A leucine on one of the target's helices lies where CDR2 and CDR3 of the starting nanobody meet. The target is a tetratricopeptide repeat-domain-containing protein from Armillaria, possibly just one domain of it. Every structure and effect described here is computed by modelling the complex, and none is measured.

Target sequence: MENIIINEQFRMAFYFNGDWQRAEYMQYKVLETYKDKFEKNHPKILDALSYLASIYWNQGRWKEAEELQLQVLELRNKVLGEEHPDTLTAMANLTCTYQNQGRWKEAEEVGTASLGIAEQSVRRRTS

Starting nanobody: QVQLQESGGGLVQAGGSLRLSCAASGNPFSRLAMGWYRQAPGKEREFVAAIIGNSITYYADSVKGRFTISRDNAKNTVYLQMNSLKPEDTAVYYCASGFGDYWGQGTQVTVSS

A model of the two together, with the target as the first chain:
């Protein structure tokens, strides 16, 4: 646990400095540790996969980002439900990946769906 | 973690304009989707507008054509340009990210007739 916190701190430092290769290396160590401690669908593993996808995204590795983002979206939908903010965040991340691949129709479909769900979810919380 | 700070609210005459700003910091993947919500006294909080990236926008019917959401990623700031303001637009306006995981403190907008 102690080493995982340090590895996450280094991952974030490299990430914010644009050192995507070192951020990726640290993120693999984080993911490896979480896979030893938690089962496949655990939220921490899904979060770790999402961070790896964001590192791929910043490296311009759109296809690799998309593959992880689709996996995260599917599993979060099953575990947390489609209205959960983390599930909707996965949809927004995928939207941005589709945009960078020039897949404008798919980006609009996924992005608009996530925002429509978010609108309905806010109304339910306040009523 | 995401931190949000709204500004630009105030008193304006009906028909006037205001531009709200929301400065955001923290995890950039929790800030890809940003939105504006509002709450008038005694009423439910309601969705106003949202944006993903720089181009996917969504507006409540009551503000469509009058309000424009935009963002400047270099400044980590989201804007709400509010034109043709009506007394019914009077509310506290909140910036939100992460689909409601994170909220600002709100900024008051008052539209006088």
């Amino acid at each position: 646990m102690e080493n995982i916190i340090i590895n996450e701190q280094f991952r974030m430092a490299f990430y914010f400095n644009g050192d995507w290769q070192r951020a990726e290396y640290m993120q693999y160590k984080v993911l490896e540790t979480y896979k030893d401690k938690f089962e496949k669908n655990h939220p921490k593993i899904l979060d770790a996969l999402s961070y790896l996808a964001s590192i791929y995204w910043n490296q311009g590795r759109w296809k690799e980002a998309e593959e992880l983002q689709l996996q995260v979206l599917e599993l979060r939908n099953k575990v947390l439900g489609e209205e959960h903010p983390d599930t909707l965040t996965a949809m927004a991340n995928l939207t941005c990946t589709y945009q960078n691949q020039g897949r404008w129709k798919e980006a609009e479909e996924v992005g608009t769906a996530s925002l429509g769900i978010a609108e309905q979810s806010v109304r339910r919380r306040t009523s | 973690q995401v931190q949000l700070q709204e500004s630009g609210g105030g008193l304006v005459q009906a028909g006037g304009s205001l531009r709200l700003s929301c400065a955001a910091s923290g995890n950039p993947f929790s800030r890809l989707a940003m939105g504006w919500y509002r709450q008038a006294p005694g009423k439910e909080r309601e969705f106003v507008a949202a944006i993903i990236g720089n181009s996917i926008t969504y507006y409540a019917d009551s503000v469509k054509g009058r309000f424009t959401i935009s963002r400047d990623n270099a400044k980590n700031t989201v804007y709400l340009q509010m034109n043709s303001l009506k007394p019914e637009d009077t509310a506290v306006y909140y910036c939100a990210s992460g689909f409601g995981d994170y909220w600002g403190q709100g900024t008051q907008v008052t539209v006088s007739s």

Numbering runs sequentially along each chain and follows no antibody scheme. The leucine is target Leu115, touched by binder Ala50, Ile52, Tyr58 and Phe99. CDR1 lies over another patch, which includes target Asn93 and Cys96. Each variant makes one change to the template, meaning the best design so far.

L32N, in CDR1, is predicted to boost binding. Leucine only rests against target Asn93 and Cys96, whereas asparagine keeps the Cys96 contact and hydrogen-bonds to Asn93. An amide of similar size probably suits this polar neighbour better than a hydrocarbon does. Binder Ile56 also picks up target Ala107. This variant becomes the template.

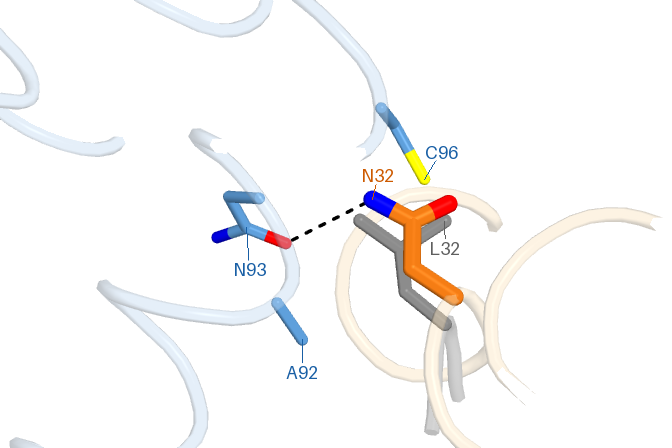
L32N beside target Ala92, Asn93 and Cys96, with the old side chain gray, the new one orange and target residues blue. Here and below, any dashes link polar atoms that lie close in one sampled model; the text goes by what most predictions agree on, which may be fewer bonds.

In CDR2, Y58K is predicted to be advantageous. Tyrosine lies across target Thr112, Leu115 and Gly116 and hydrogen-bonds to Glu119. Lysine gives up Thr112, but its long stem still covers Leu115 and Gly116, and its amine forms a salt bridge with Glu119. A slimmer, positive partner seems to suit that acid, and the change is carried forward.

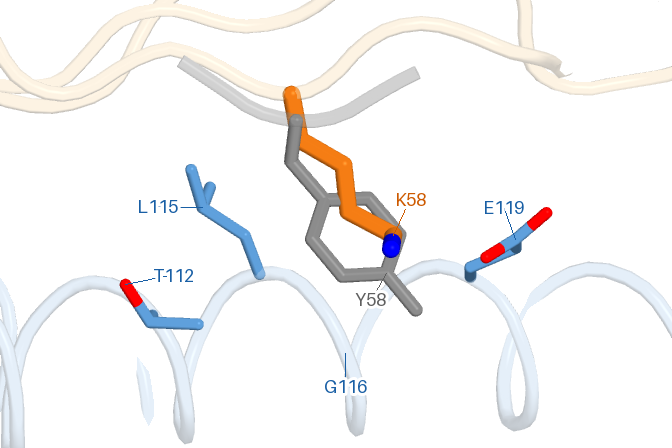
Y58K with target Thr112, Leu115, Gly116 and Glu119.

I52T, also in CDR2, is predicted to diminish binding sharply. Isoleucine sits among target Ala92, Thr95, Gly111 and Leu115, a largely nonpolar surface. The variant has no reliable modelled pose, so its contacts are unknown, but a shorter, more polar side chain plausibly leaves that space poorly filled.

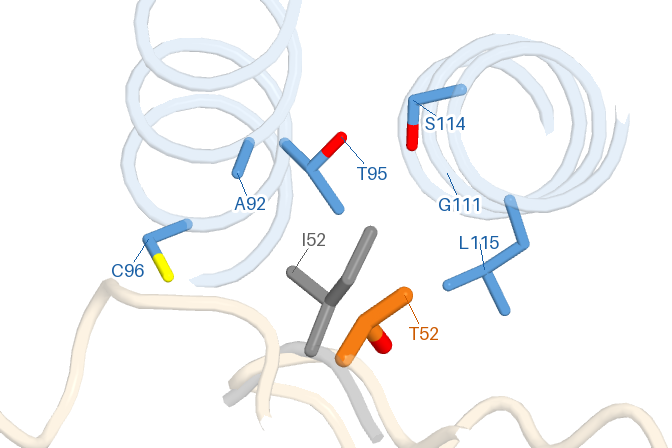
I52T among target Ala92, Thr95, Cys96, Gly111, Ser114 and Leu115.

With N32F, predicted binding falls. The ring touches target Asn93 and Cys96 and reaches Trp57, but it cannot make asparagine's hydrogen bond. As with the original leucine, nonpolar contact appears to be worth less here than a polar match to Asn93. The template keeps Asn32.

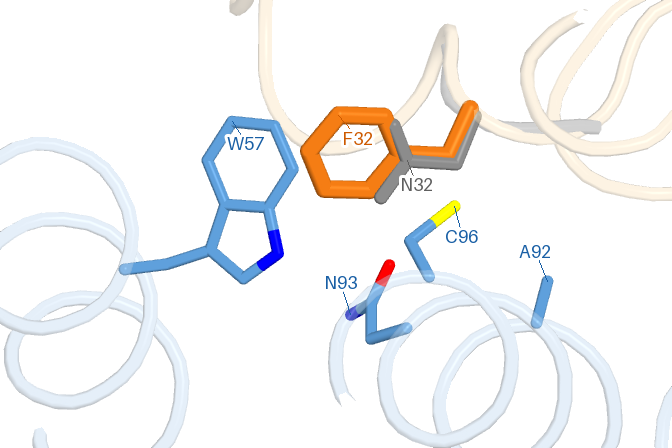
N32F near target Trp57, Ala92, Asn93 and Cys96.

I52Y is predicted to be severely damaging, and the model cannot place this variant with confidence. The space isoleucine occupies between target Ala92, Thr95, Gly111 and Leu115 may be too shallow for a rigid aromatic ring. With threonine also costly, the position seems to need a close fit in size.

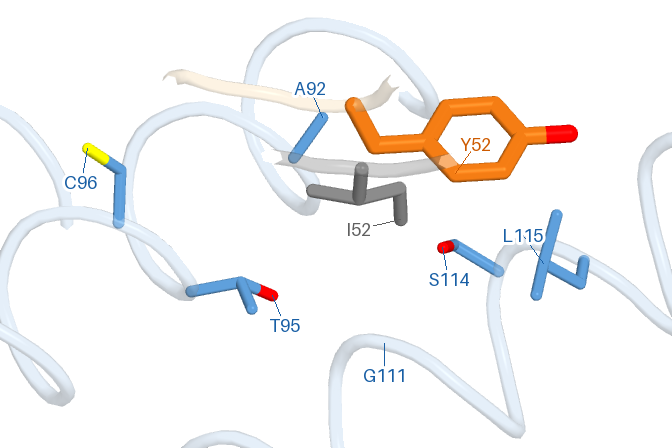
I52Y with target Ala92, Thr95, Cys96, Gly111, Ser114 and Leu115.

The CDR1 change N27M is predicted to diminish binding. Asparagine only grazes target Tyr51, and methionine makes an equally faint contact with Phe16. Elsewhere, binder Glu44 gains target Thr126 while binder Asp101 loses target Pro85. The added hydrophobic group finds little to cover, though these small shifts do not clearly explain the decline.

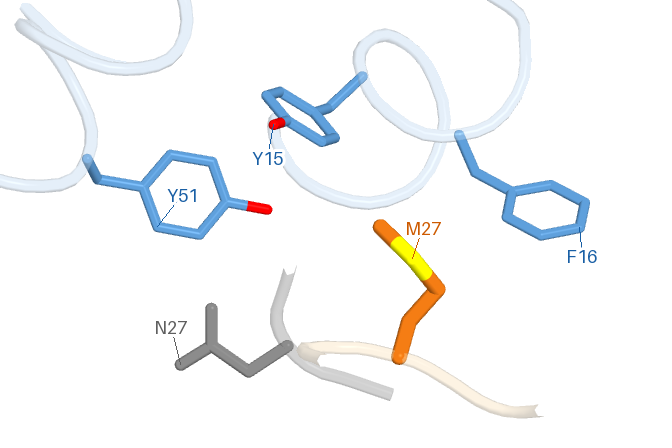
N27M near target Tyr15, Phe16 and Tyr51.

For A50I, in CDR2, the prediction is a large loss of binding. Alanine just brushes target Leu115, and isoleucine presses against it more fully. Around it, however, binder Phe47 loses target Glu119, Lys58 loses Gly116, and Phe99 loses Leu115. The added bulk probably props the binder away from this helix, so Ala50 stays.

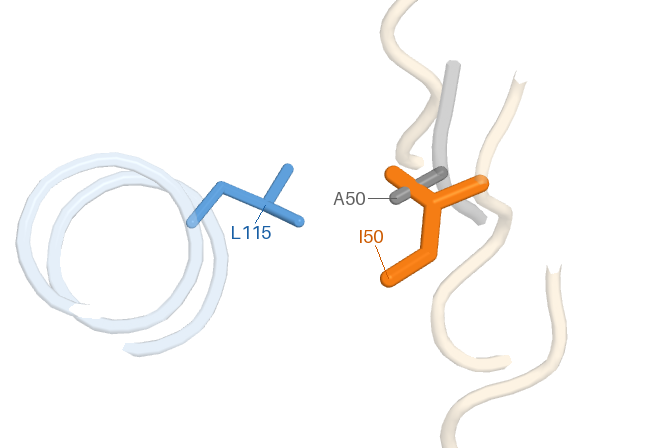
A50I against target Leu115.

K58H is predicted to be tolerated, with binding about level. Histidine keeps target Leu115 and Glu119, loses Gly116, and replaces the salt bridge with a hydrogen bond. This suggests that a salt bridge is not essential, and that a polar ring smaller than tyrosine's can serve Glu119 about as well as lysine. The template retains Lys58.

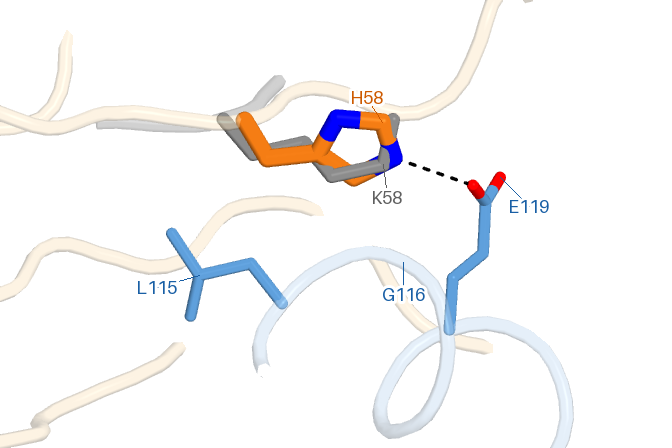
K58H with target Leu115, Gly116 and Glu119.

At binder position 56 in CDR2, I56Q is predicted to be damaging. Isoleucine lies against target Ala107 and Gly111. Glutamine keeps Gly111 and hydrogen-bonds to Gln99 and to the backbone of Ala107 and Glu108. Those bonds may not repay the cost of stripping water from the amide, while the flat alanine and glycine surface probably favors a nonpolar cover.

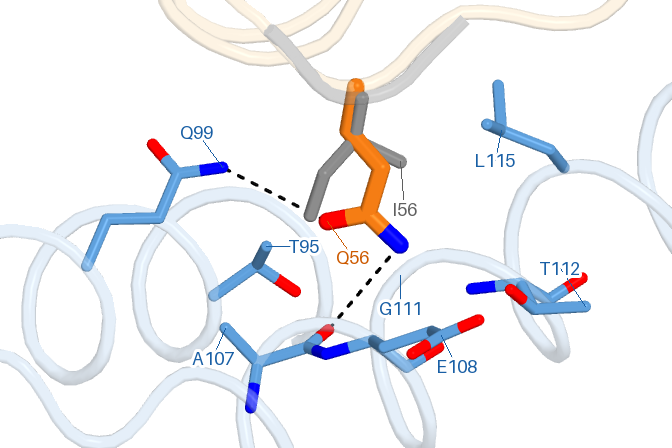
I56Q among target Thr95, Gln99, Ala107, Glu108, Gly111, Thr112 and Leu115.

I52M is predicted to diminish binding greatly. Methionine touches the same target residues as isoleucine (Ala92, Thr95, Gly111 and Leu115), although binder Phe99 slips off Leu115. The contacts alone do not account for so large a drop. Isoleucine's compact, branched shape may matter as much as its hydrophobicity, since a flexible, unbranched chain of similar volume does not replace it.

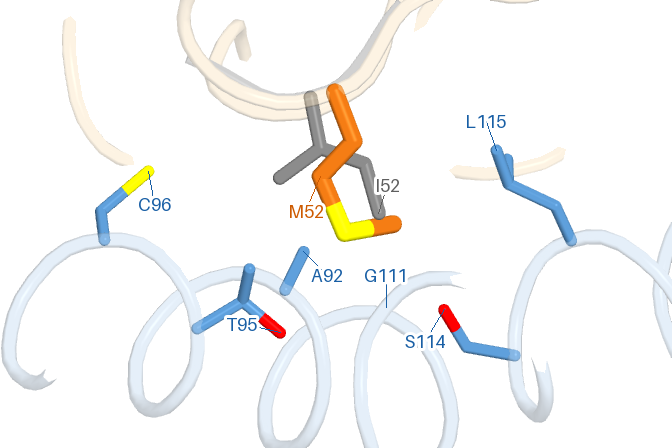
I52M with target Ala92, Thr95, Cys96, Gly111, Ser114 and Leu115.

In CDR3, G98I is predicted to weaken binding. Glycine sits lightly by target Pro85 and Thr89, whereas isoleucine makes only a glancing contact with Leu115. Binder Ile56 gains target Glu108, but the contacts lost with A50I go again: Phe47 with Glu119, Lys58 with Gly116, and Phe99 with Leu115. A side chain here seems to disturb how the binder seats on the helix.

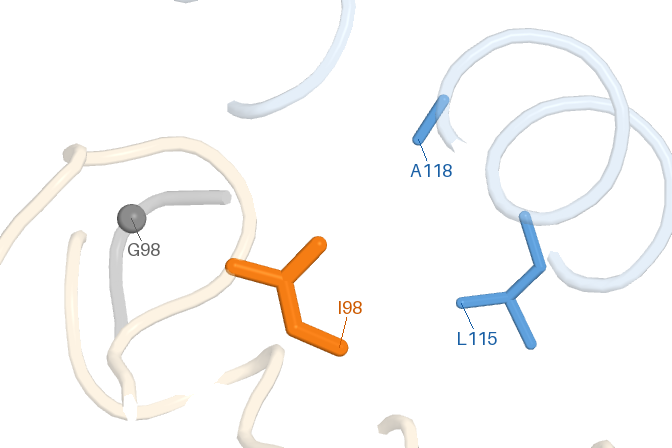
G98I near target Leu115 and Ala118, with the old binder laid onto the new pose.

G98W is predicted to be heavily damaging. Unlike glycine, tryptophan lies against target Ser114, Leu115 and Ala118, but its neighbour Phe99 loses Ser114 and Leu115. The indole apparently competes for surface that the binder already covers. Both changes at this position suggest that the loop needs glycine's small size or backbone freedom.

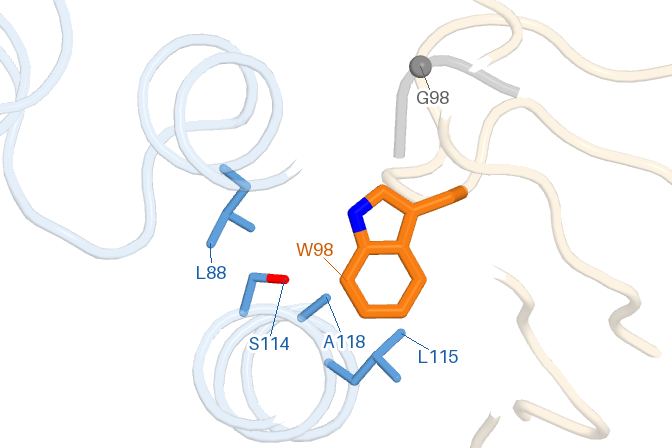
G98W with target Leu88, Ser114, Leu115 and Ala118, with the old binder laid onto the new pose.

S30R, in CDR1, is predicted to boost binding. Serine hardly reaches target Thr89, while arginine extends to form salt bridges with Asp47 and Asp86. That pairing appears to outweigh the like charge of nearby target Arg76. Binder Phe29 also gains Asp47. Phe99 loses Leu115, so that loss alone need not harm a design. The template now carries S30R/L32N/Y58K.

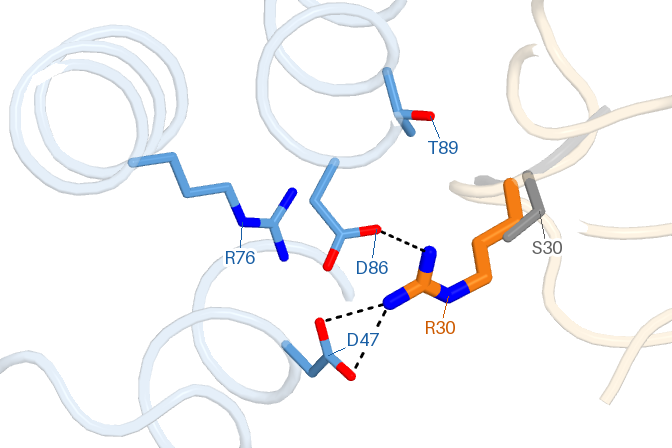
S30R with target Asp47, Arg76, Asp86 and Thr89.

With I52K, predicted binding drops steeply, and no dependable pose emerges. Lysine would bring a charge into the spot that isoleucine fills among target Ala92, Thr95, Gly111 and Leu115, none of which can balance it. It also lacks isoleucine's branched shape, which is the likelier common thread among the changes here.

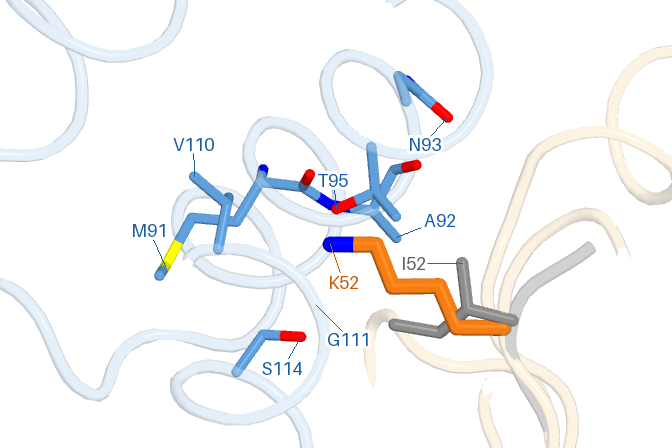
I52K near target Met91, Ala92, Asn93, Thr95, Val110, Gly111 and Ser114, with the variant laid onto the earlier design's pose.

The CDR3 change F99Y leaves predicted binding essentially unchanged. Either ring nestles among target Pro85, Leu88, Thr89, Ala92, Ser114 and Ala118. Tyrosine adds hydrogen bonds to Ser114 and the Leu88 backbone, which perhaps only offset the cost of burying its hydroxyl. The shared ring seems to do the work, and Phe99 remains.

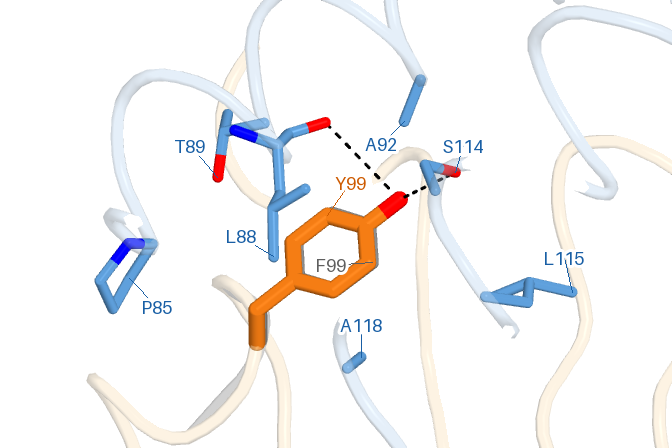
F99Y among target Pro85, Leu88, Thr89, Ala92, Ser114, Leu115 and Ala118.

S55Q, in CDR2, is predicted to be neutral. Serine hydrogen-bonds to target Gln99, whereas the longer glutamine merely skims it. That bond probably contributes little, as is common where water can take over from a lost partner. The change is not adopted.

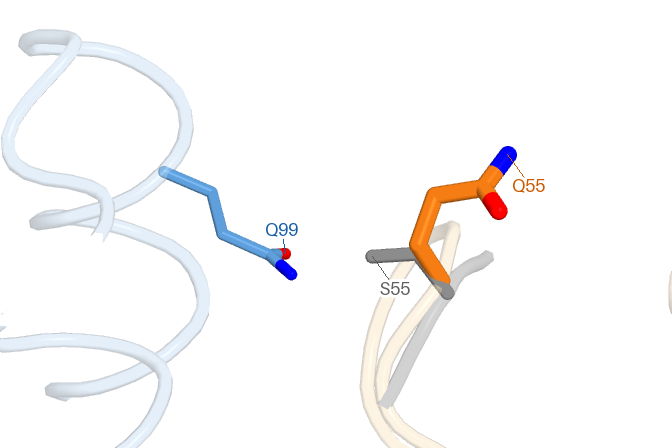
S55Q beside target Gln99.

In CDR1, F29D is predicted to be tolerated without a gain. Phenylalanine contacts target Asp47, Ser50 and Tyr51, and its backbone hydrogen-bonds to Asn93. Aspartate gives up Asp47, keeps the rest, and adds hydrogen bonds to Ser50, Ser54 and Asn93, while binder Asn27 settles against Tyr51. Polar bonding seems to trade evenly with aromatic contact on this mixed surface, and the template keeps Phe29.

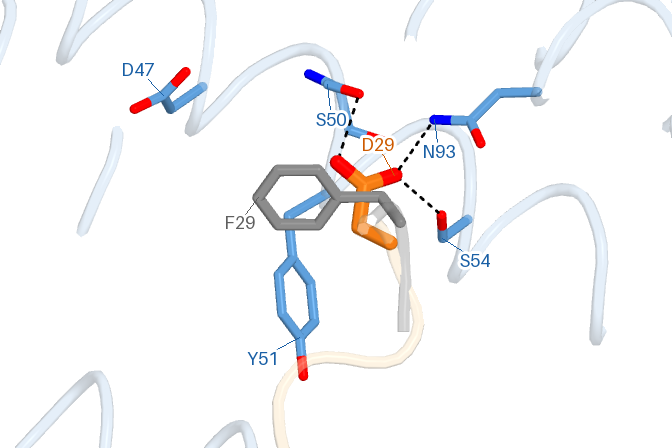
F29D with target Asp47, Ser50, Tyr51, Ser54 and Asn93.

K58T is predicted to diminish binding substantially. Threonine retains target Leu115 but loses Gly116 and Glu119, salt bridge included. A new contact between binder Asn32 and target Ala92 does not compensate. Tyrosine, lysine and histidine all bond to Glu119, so threonine's short reach is the likely problem.

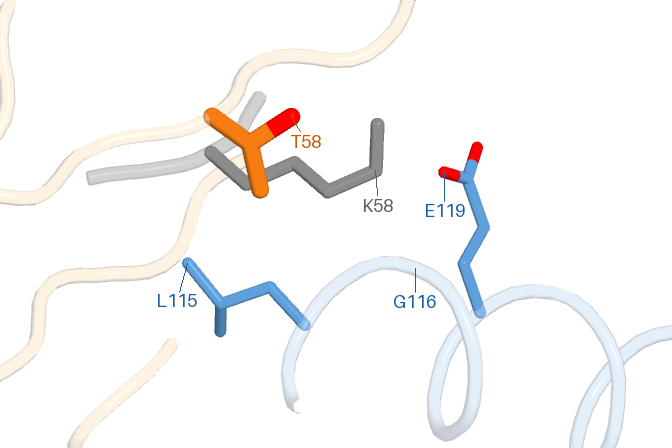
K58T with target Leu115, Gly116 and Glu119.

The best design overall is S30R/L32N/Y58K. It is predicted to bind far better than the starting nanobody, and its interface is modelled with confidence.

Final sequence: QVQLQESGGGLVQAGGSLRLSCAASGNPFRRNAMGWYRQAPGKEREFVAAIIGNSITKYADSVKGRFTISRDNAKNTVYLQMNSLKPEDTAVYYCASGFGDYWGQGTQVTVSS

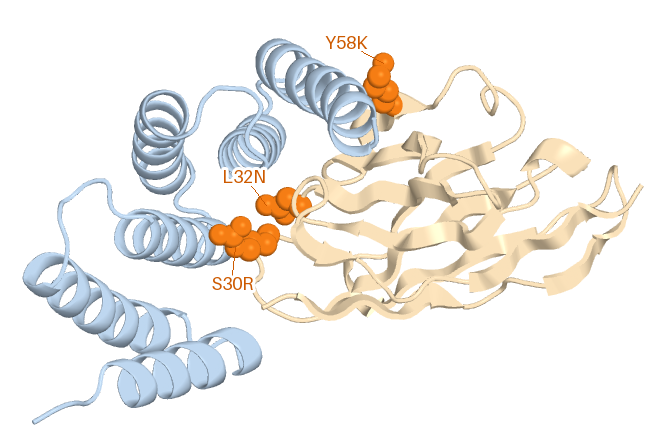
The whole final complex, with the target pale blue, the binder pale orange and the side chains that differ from the start as orange spheres.

For this target, the predictions favor a closely fitted nonpolar centre with polar partners around it. Binder Ile52 belongs against target Ala92, Thr95, Gly111 and Leu115, where smaller, aromatic, unbranched and charged replacements all fare much worse. Position 99 takes phenylalanine or tyrosine in the pocket by target Leu88, and position 56 prefers isoleucine to glutamine over target Ala107 and Gly111.

Around that centre, the predictions favor Arg30 for target Asp47 and Asp86, Asn32 for target Asn93, and lysine or histidine at 58 for target Glu119. Positions 29 and 55 appear more permissive. They argue against added bulk at binder Ala50 or Gly98, hydrophobic replacements for Asn27 or Asn32, and a side chain at 58 too short to reach Glu119.